# Substitutions in a nanobody against bacterial arsenate reductase

The target is a bacterial arsenate reductase.

Target sequence: MTDVLVWHNPRCSKSREAVRLLEEAGHEVTLRRYLSEEPTEDELRAVHARLGGPVLDMMRTKEAAFKEAGLSKESDDEDLFAAMARHPILIERPIAFANGKAVIGRPPEKVLGIV

Starting nanobody, numbered sequentially along the chain: QVQLVESGGGLVQAGGSLRLSCAASGLTFRFYYVAWFRRAPGKEREFVAAIYLYLELTYYADSVKGRFTISRDHAKNTVSLQMNSLRPEDTAVYYCAASRRTRLRRVDDPSLYDYWGQGTRVTVSA

Folding the sequences together gives this model.
């Protein structure tokens, strides 16, 4: 049994499925409602450090707010982190945290890989 | 109920070092923030340092930056405060505090911490 923190959007089916899979596997899940408890840029940088890869991979680049904020795949990391802090809808979900690791649950079963 | 227990206080000469530890009885993974506050004689309680456990983000009062380090010991499931280059003005009772909230807007606000230890005394002689 592992205590797992999930950055959760209850309106997102993949976010709900990730939580379900973790609970079915016998893990305790704590939910972070990141849309109402907005992450800081420092938090986002710490999350990215655990995810690895391009910052864009943790973003919802097809969201209208992405283009409206003037962002592109050419944007500097500084601008991407600032945009996610100002517009948390831009953050990809779910993100699960356990055992010092982080993973984006897309597909949702990926969350089982960090427990 | 969860209890916080501090240890490591004592008497030390100026320029010396001490390491404080904070342990919680029960399941500690439900806390997302642990902080140290201190109260010097005749003064109000003041913030010293905090750690956001899931991301290991750390925060320090200006007065202790560069001298104190807060860290998590995963093996012992404790939070420690390493205090170096101690000064007489560091003399205080040091309190461990914790919060179950997943996000604090102000880590230095003692009203946001619901769990407190009894304190451990640190005395720094000239």

All structures and outcomes described here are computed from models of the binding interface, not measured.

## Arg103Tyr

Replacing Arg103 in the binder's CDR3 with tyrosine improves predicted binding. The arginine forms a salt bridge with target Glu43 and a hydrogen bond to the backbone of Glu38, but it also holds a positive charge near target Arg32. Tyrosine gives up both bonds and still lies against target Arg32 and Glu37, so a neutral ring seems to suit this spot better than a like charge. This variant becomes the parent.

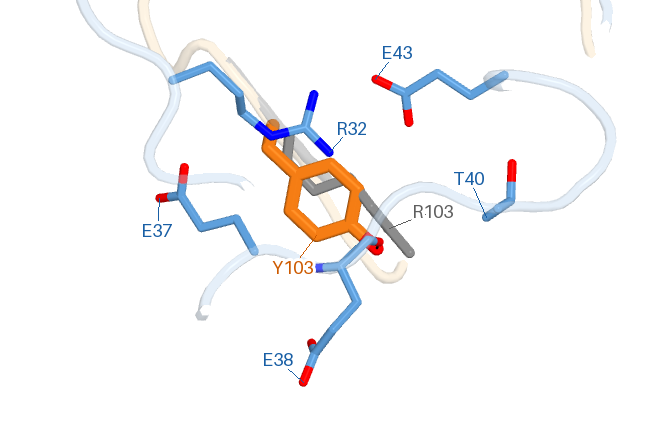
Arg103Tyr, with the old side chain in gray, the new one in orange, and target Arg32, Glu37, Glu38 and Glu43 in blue. Throughout, dashed lines are the polar contacts of just the one model drawn; the description keeps to bonds found in a majority of the models.

## Tyr54Phe

With Tyr54Phe in CDR2, the nanobody is expected to be a much weaker binder. Either ring rests on target Leu5 and Phe97, but phenylalanine lacks the hydroxyl, and the hydrogen bonds to target Trp7 and Glu43 disappear. Binder Tyr52 also loses its bond to target Arg32. The hydroxyl probably anchors the ring at the polar edge of a hydrophobic patch, and Tyr54 is retained.

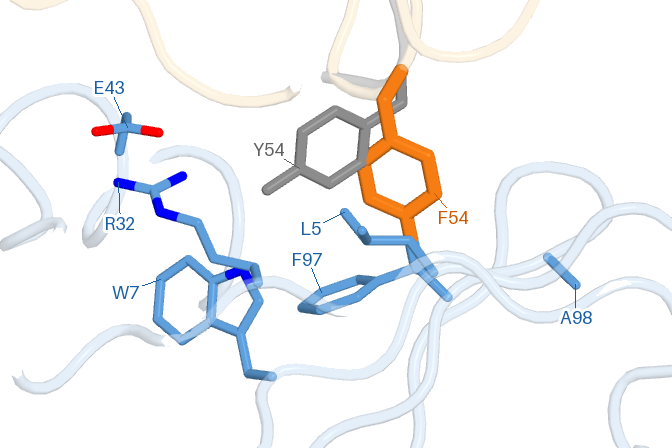
Tyr54Phe among target Leu5, Trp7, Arg32, Glu43 and Phe97.

## Leu112Glu

The CDR3 substitution Leu112Glu leaves predicted binding essentially unchanged. Neither side chain makes lasting contact with the target, which likely explains why a change from hydrophobic to charged matters so little. The parent keeps Leu112.

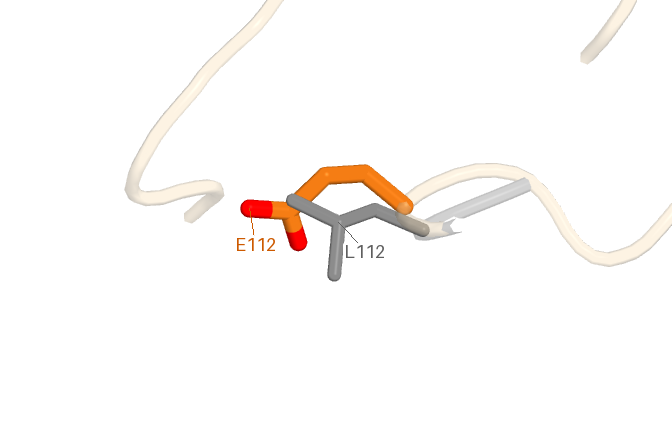
Leu112Glu, with no target residue near enough to be drawn.

## Tyr32Leu

A variant carrying Tyr32Leu in CDR1 is, by the model, about as likely to bind as the parent. Binder Tyr32 sits against target Thr30 and hydrogen-bonds to it, whereas leucine only grazes target Leu5 and Thr30. Meanwhile, binder Thr102 gains a hydrogen bond to target Glu37. Either the tyrosine contributes little or the new bond offsets its loss. The substitution is not carried forward.

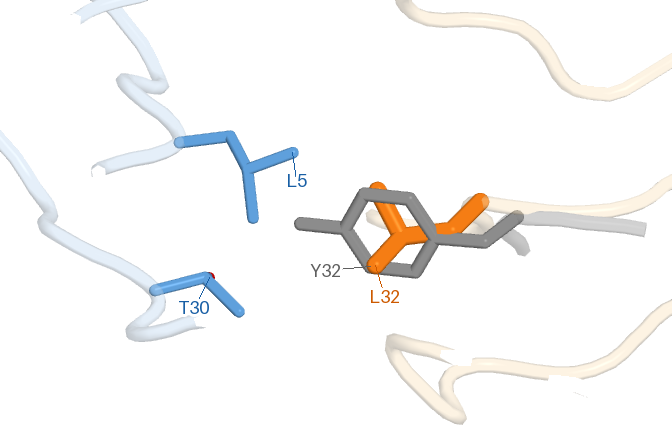
Tyr32Leu beside target Leu5 and Thr30.

## Thr102Trp

Predicted binding is sharply reduced by Thr102Trp in CDR3. In the parent, the small threonine touches target Leu5. With tryptophan, the model cannot place the nanobody reliably, so there are no new contacts to interpret. The indole ring may simply be too large for the space, and the parent stays as it is.

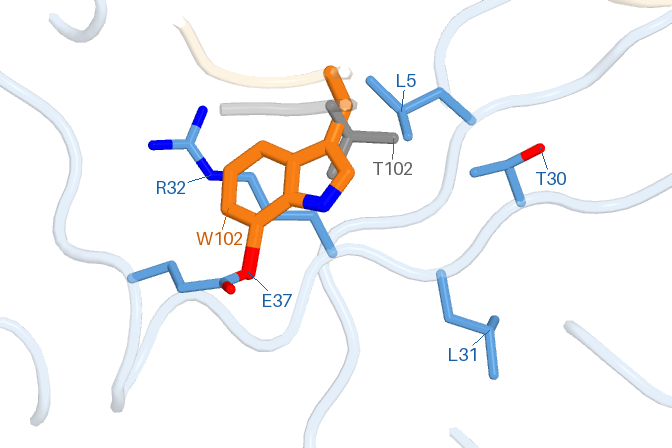
Thr102Trp with target Leu5, Thr30, Arg32 and Glu37.

## Tyr52Phe

Changing Tyr52 in CDR2 to phenylalanine is expected to give a weaker binder. The tyrosine hydrogen-bonds to target Arg32 and leans on target Glu43, while phenylalanine loses the bond and scarcely reaches Glu43. A backbone hydrogen bond appears between binder Thr102 and target Arg32 but does not seem to compensate. A plausible reading is that the ring keeps its bulk while offering little contact in return. The variant is set aside.

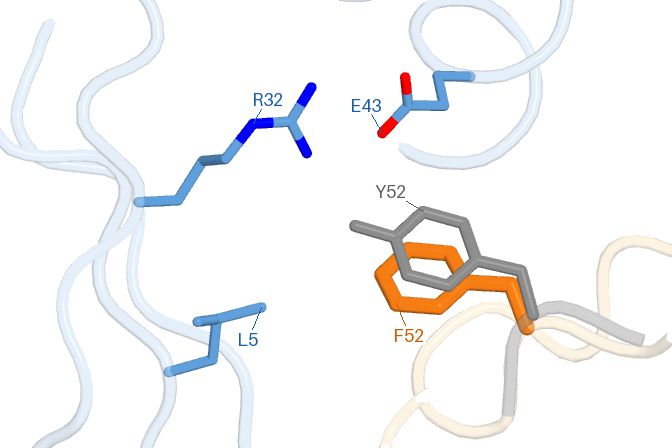
Tyr52Phe near target Leu5, Arg32 and Glu43.

## Glu56Tyr

Glu56Tyr, also in CDR2, makes the nanobody far less likely to bind, by the model. Both side chains make only glancing contact with target Arg50, so the contacts do not explain the result. Loss of a longer-range attraction between the glutamate and that arginine is one possibility. Glu56 remains in the parent.

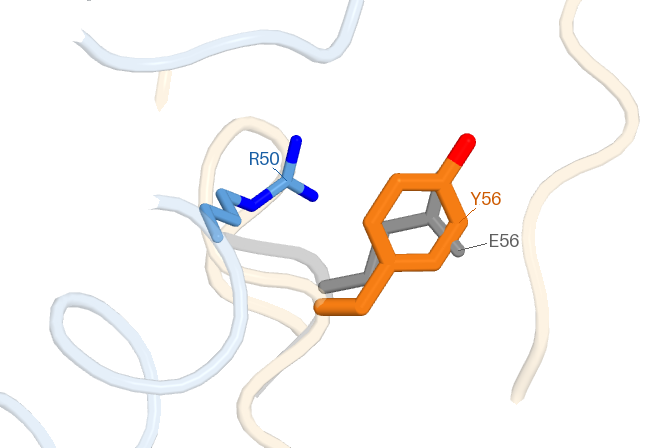
Glu56Tyr next to target Arg50.

## Leu55Gln

Putting glutamine in place of CDR2 Leu55 greatly reduces predicted binding. The leucine nestles against Glu43, Ala46, Val47 and Arg50 on a target helix and Phe97 on a target strand, with a backbone hydrogen bond to Arg50. The variant yields no dependable bound arrangement. A polar amide is probably a poor match for this largely nonpolar pocket, and Leu55 is kept.

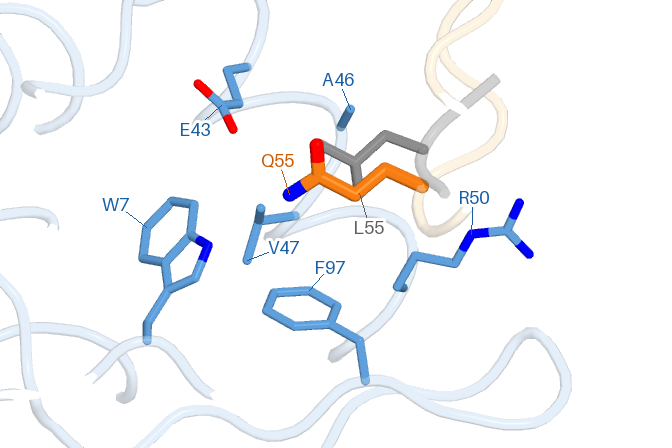
Leu55Gln among target Glu43, Ala46, Val47, Arg50 and Phe97.

## Thr102Val

The CDR3 variant Thr102Val is expected to be a stronger binder. Valine has nearly the shape of threonine, with a methyl group in place of the hydroxyl, and it extends the contact from target Leu5 alone to Leu5, Thr30 and Arg32. Elsewhere, binder Arg30 gains a salt bridge with target Glu28, and binder Tyr54 loses its hydrogen bond to target Glu43.

Taken with the tryptophan result, this suggests that these target strands favor a compact, nonpolar side chain. The variant, carrying Val102 and Tyr103, becomes the parent.

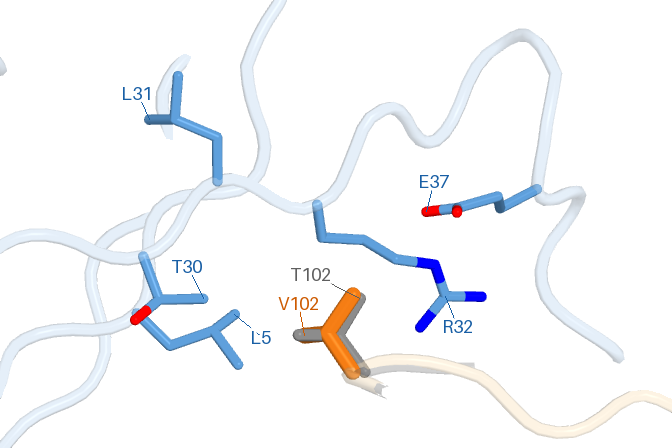
Thr102Val with target Leu5, Thr30, Arg32 and Glu37.

## Leu55Gln in the Val102 parent

When Leu55Gln is made in the new parent, predicted binding is again greatly reduced. This time the contacts can be read: glutamine still meets target Val47 and Phe97, but it loses the leucine's contacts with Glu43, Ala46 and Arg50, including the backbone hydrogen bond. Binder Tyr32 and Val102 also come away from target Leu5.

Binder Glu56 gains a salt bridge with target Arg50, and binder Leu57 reaches target Ala46, apparently without making up the loss. The spread of changes suggests that Leu55 helps seat the other loops as well as its own. It stays in the parent.

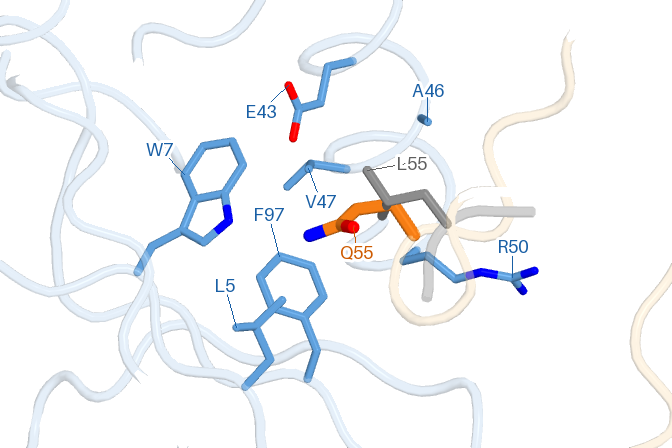
Leu55Gln in the Val102 parent, with target Leu5, Glu43, Ala46, Val47, Arg50 and Phe97.

## Tyr103Gln

By the model, Tyr103Gln in CDR3 makes binding much less likely. Glutamine touches target Arg32 and Glu37 just as tyrosine does, but binder Arg30 loses its salt bridge with target Glu28, and binder Val102 parts from target Thr30. A broad, rigid ring may steady the interface in a way that a flexible amide cannot. Since glutamine is also neutral, removing charge does not appear sufficient here. Tyr103 is retained.

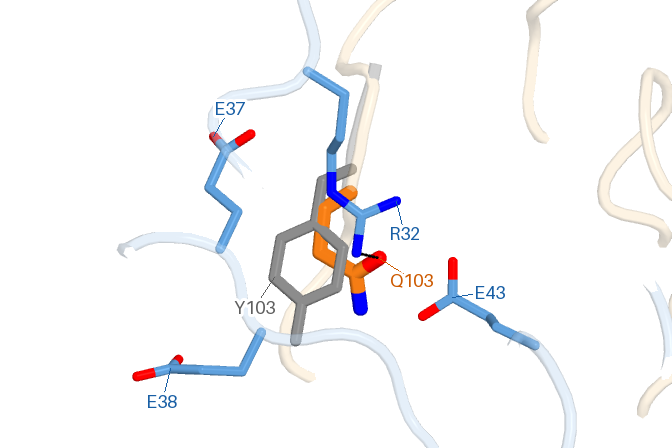
Tyr103Gln beside target Arg32, Glu37, Glu38 and Glu43.

## Leu55Asp

Leu55Asp in CDR2 is expected to produce a much weaker binder. Where leucine bridges the target helix and Phe97, aspartate leaves the model without a trustworthy complex. Its short, charged side chain would be costly to bury and could be repelled by target Glu43. The parent is unchanged.

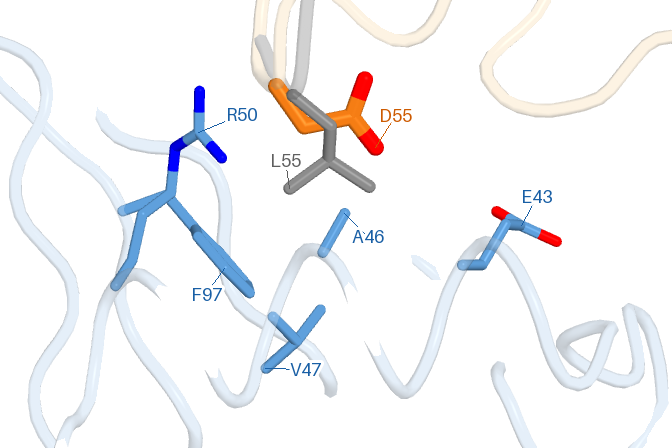
Leu55Asp laid onto the parent's pose, with target Glu43, Ala46, Val47, Arg50 and Phe97.

## Leu55Arg

With Leu55Arg, predicted binding falls steeply. Arginine could in principle pair with target Glu43, one of the leucine's neighbors, but the nanobody's placement is too uncertain to show any contacts. Neutral polar, acidic and basic replacements all fare poorly, which points to a need for hydrophobic packing near target Val47 and Phe97. Leu55 again stays.

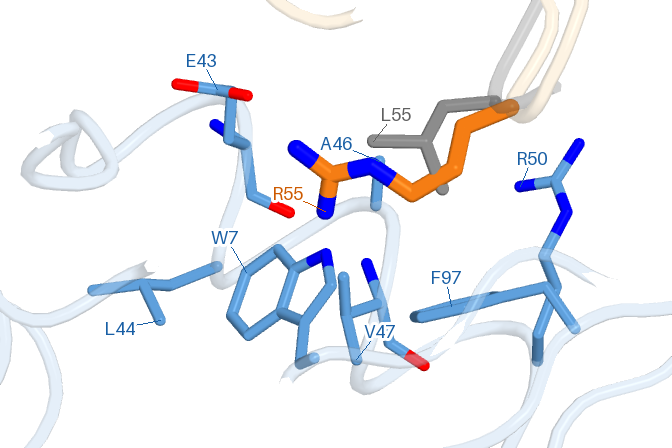
Leu55Arg laid onto the parent's pose, with target Trp7, Glu43, Val47, Arg50 and Phe97.

## Tyr52Leu

Substituting leucine for Tyr52 in CDR2 improves predicted binding. In the current parent, the tyrosine no longer hydrogen-bonds to target Arg32 and only brushes that residue, Leu5 and Glu43. Leucine settles against target Glu43, and binder Tyr54 gains a hydrogen bond to target Arg32.

Phenylalanine reduced predicted binding in an earlier parent, so removal of the hydroxyl is unlikely to be the whole explanation. The smaller, branched side chain may fit better and leave room for the new bond. This variant becomes the parent, adding Leu52 to Val102 and Tyr103.

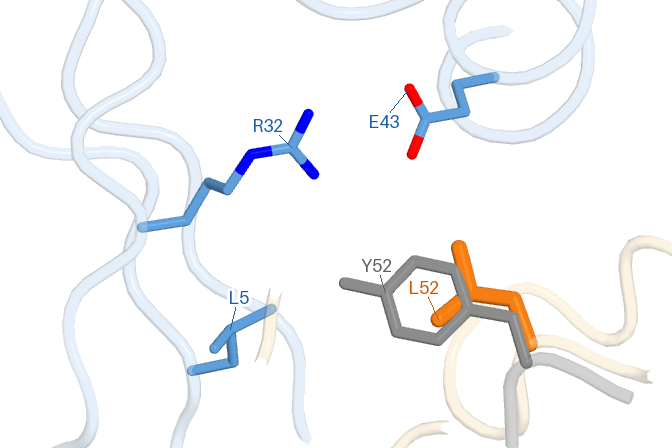
Tyr52Leu near target Leu5, Arg32 and Glu43.

## Tyr103Lys

The Tyr103Lys variant in CDR3 is less likely to bind, by the model. Lysine preserves the contacts with target Arg32 and Glu37 and adds a salt bridge with target Glu43, but it returns a positive charge to the vicinity of Arg32. As with the original arginine, the salt bridge seems not to repay the repulsion and the absence of a ring. The parent keeps Tyr103.

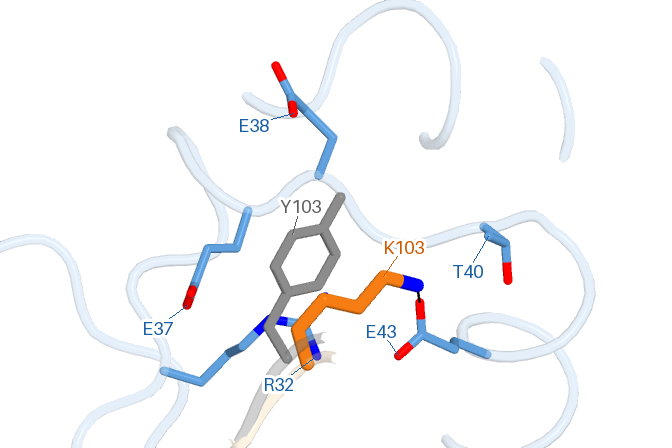
Tyr103Lys with target Arg32, Glu37, Glu38 and Glu43.

## Tyr103Phe

Predicted binding is about the same after Tyr103Phe. Both rings lie against target Arg32 and Glu37, suggesting that the aromatic surface matters more here than the hydroxyl, in contrast to binder position 54. Binder Arg105 also gains a salt bridge with target Glu38 and a hydrogen bond to the backbone of target Ser36, with no clear net benefit. The substitution is not adopted.

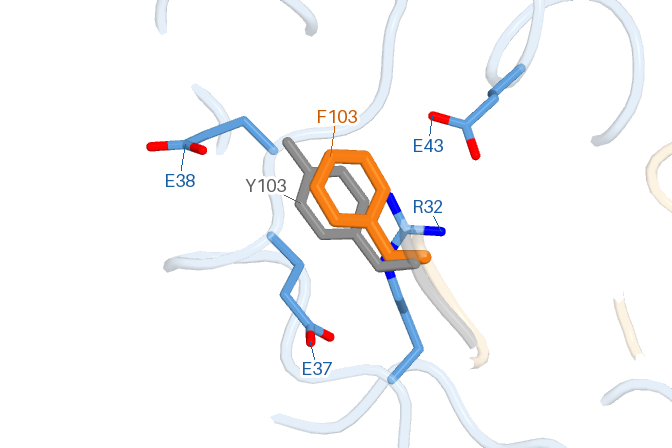
Tyr103Phe beside target Arg32, Glu37, Glu38 and Glu43.

## Arg30Lys

Arg30Lys in CDR1 is expected to bind about as well as the parent. Lysine reproduces the arginine's packing and salt bridge with target Asp3, as is reasonable for another long, positively charged side chain. Arg30 is kept.

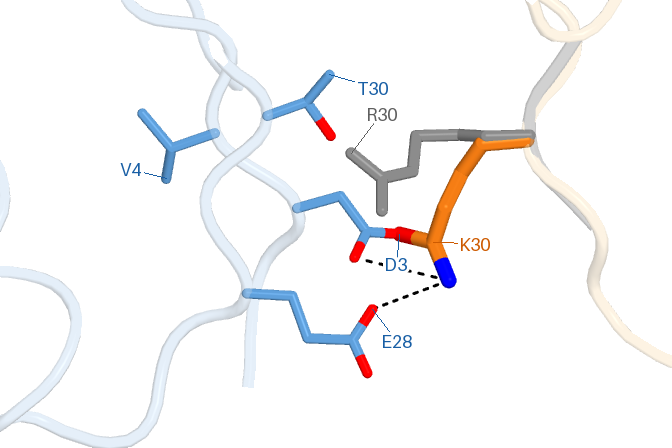
Arg30Lys near target Asp3, Val4, Glu28 and Thr30.

## Arg30Gly

Replacing binder Arg30 with glycine leaves predicted binding effectively unchanged. With the side chain gone, the salt bridge to target Asp3 is lost and no persistent contact remains. That ion pair therefore seems to add little, perhaps because water competes for both charges. The parent retains Arg30.

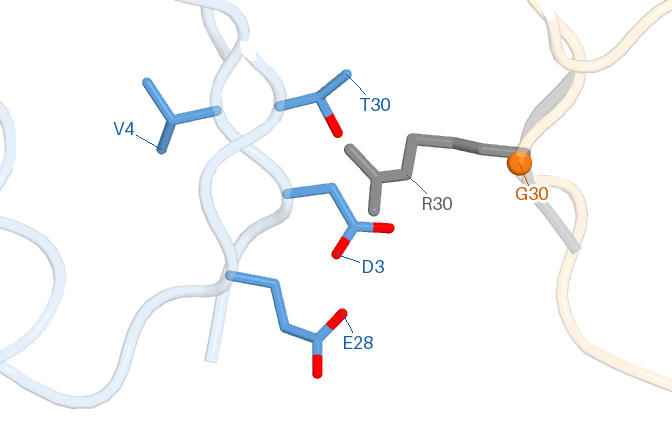
Arg30Gly with target Asp3, Val4, Glu28 and Thr30.

## Tyr52Leu, Thr102Val and Arg103Tyr together

The best design carries these three substitutions. It is expected to be a much stronger binder than the starting nanobody, and its interface is predicted with confidence.

Final sequence: QVQLVESGGGLVQAGGSLRLSCAASGLTFRFYYVAWFRRAPGKEREFVAAILLYLELTYYADSVKGRFTISRDHAKNTVSLQMNSLRPEDTAVYYCAASRRVYLRRVDDPSLYDYWGQGTRVTVSA

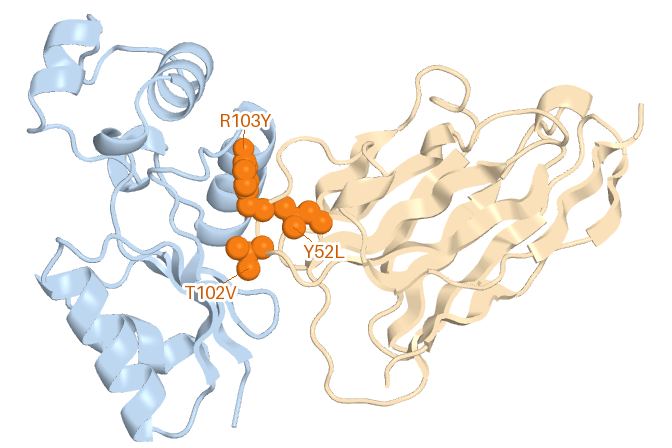
The final complex, with the target in pale blue, the binder in pale orange, and the side chains from Tyr52Leu, Thr102Val and Arg103Tyr as orange spheres.

## What the predictions favor against this target

The predictions favor an interface carried by CDR2 and CDR3. In CDR2, they call for leucine at position 55, lodged between target Phe97 and the helix bearing Ala46 and Val47. At position 54 they call for tyrosine, whose ring covers target Leu5 and Phe97 and which hydrogen-bonds to target Trp7 and Arg32 in the final design. Leucine is the best residue tried at binder position 52, and glutamate is strongly preferred to tyrosine at 56, for reasons the contacts leave open.

In CDR3, the predictions favor a small nonpolar residue such as valine at 102, facing target Leu5 and Arg32, and a neutral aromatic ring at 103, either tyrosine or phenylalanine, against target Arg32 and Glu37. Binder positions 30, 32 and 112 tolerate the substitutions tried.

The changes to avoid, by the model, are polar or charged residues at 55, phenylalanine at 52 or 54, tyrosine at 56, a bulky tryptophan at 102, and glutamine or a positive charge at 103. Against this surface, well-fitted side chains appear to count for more than added salt bridges.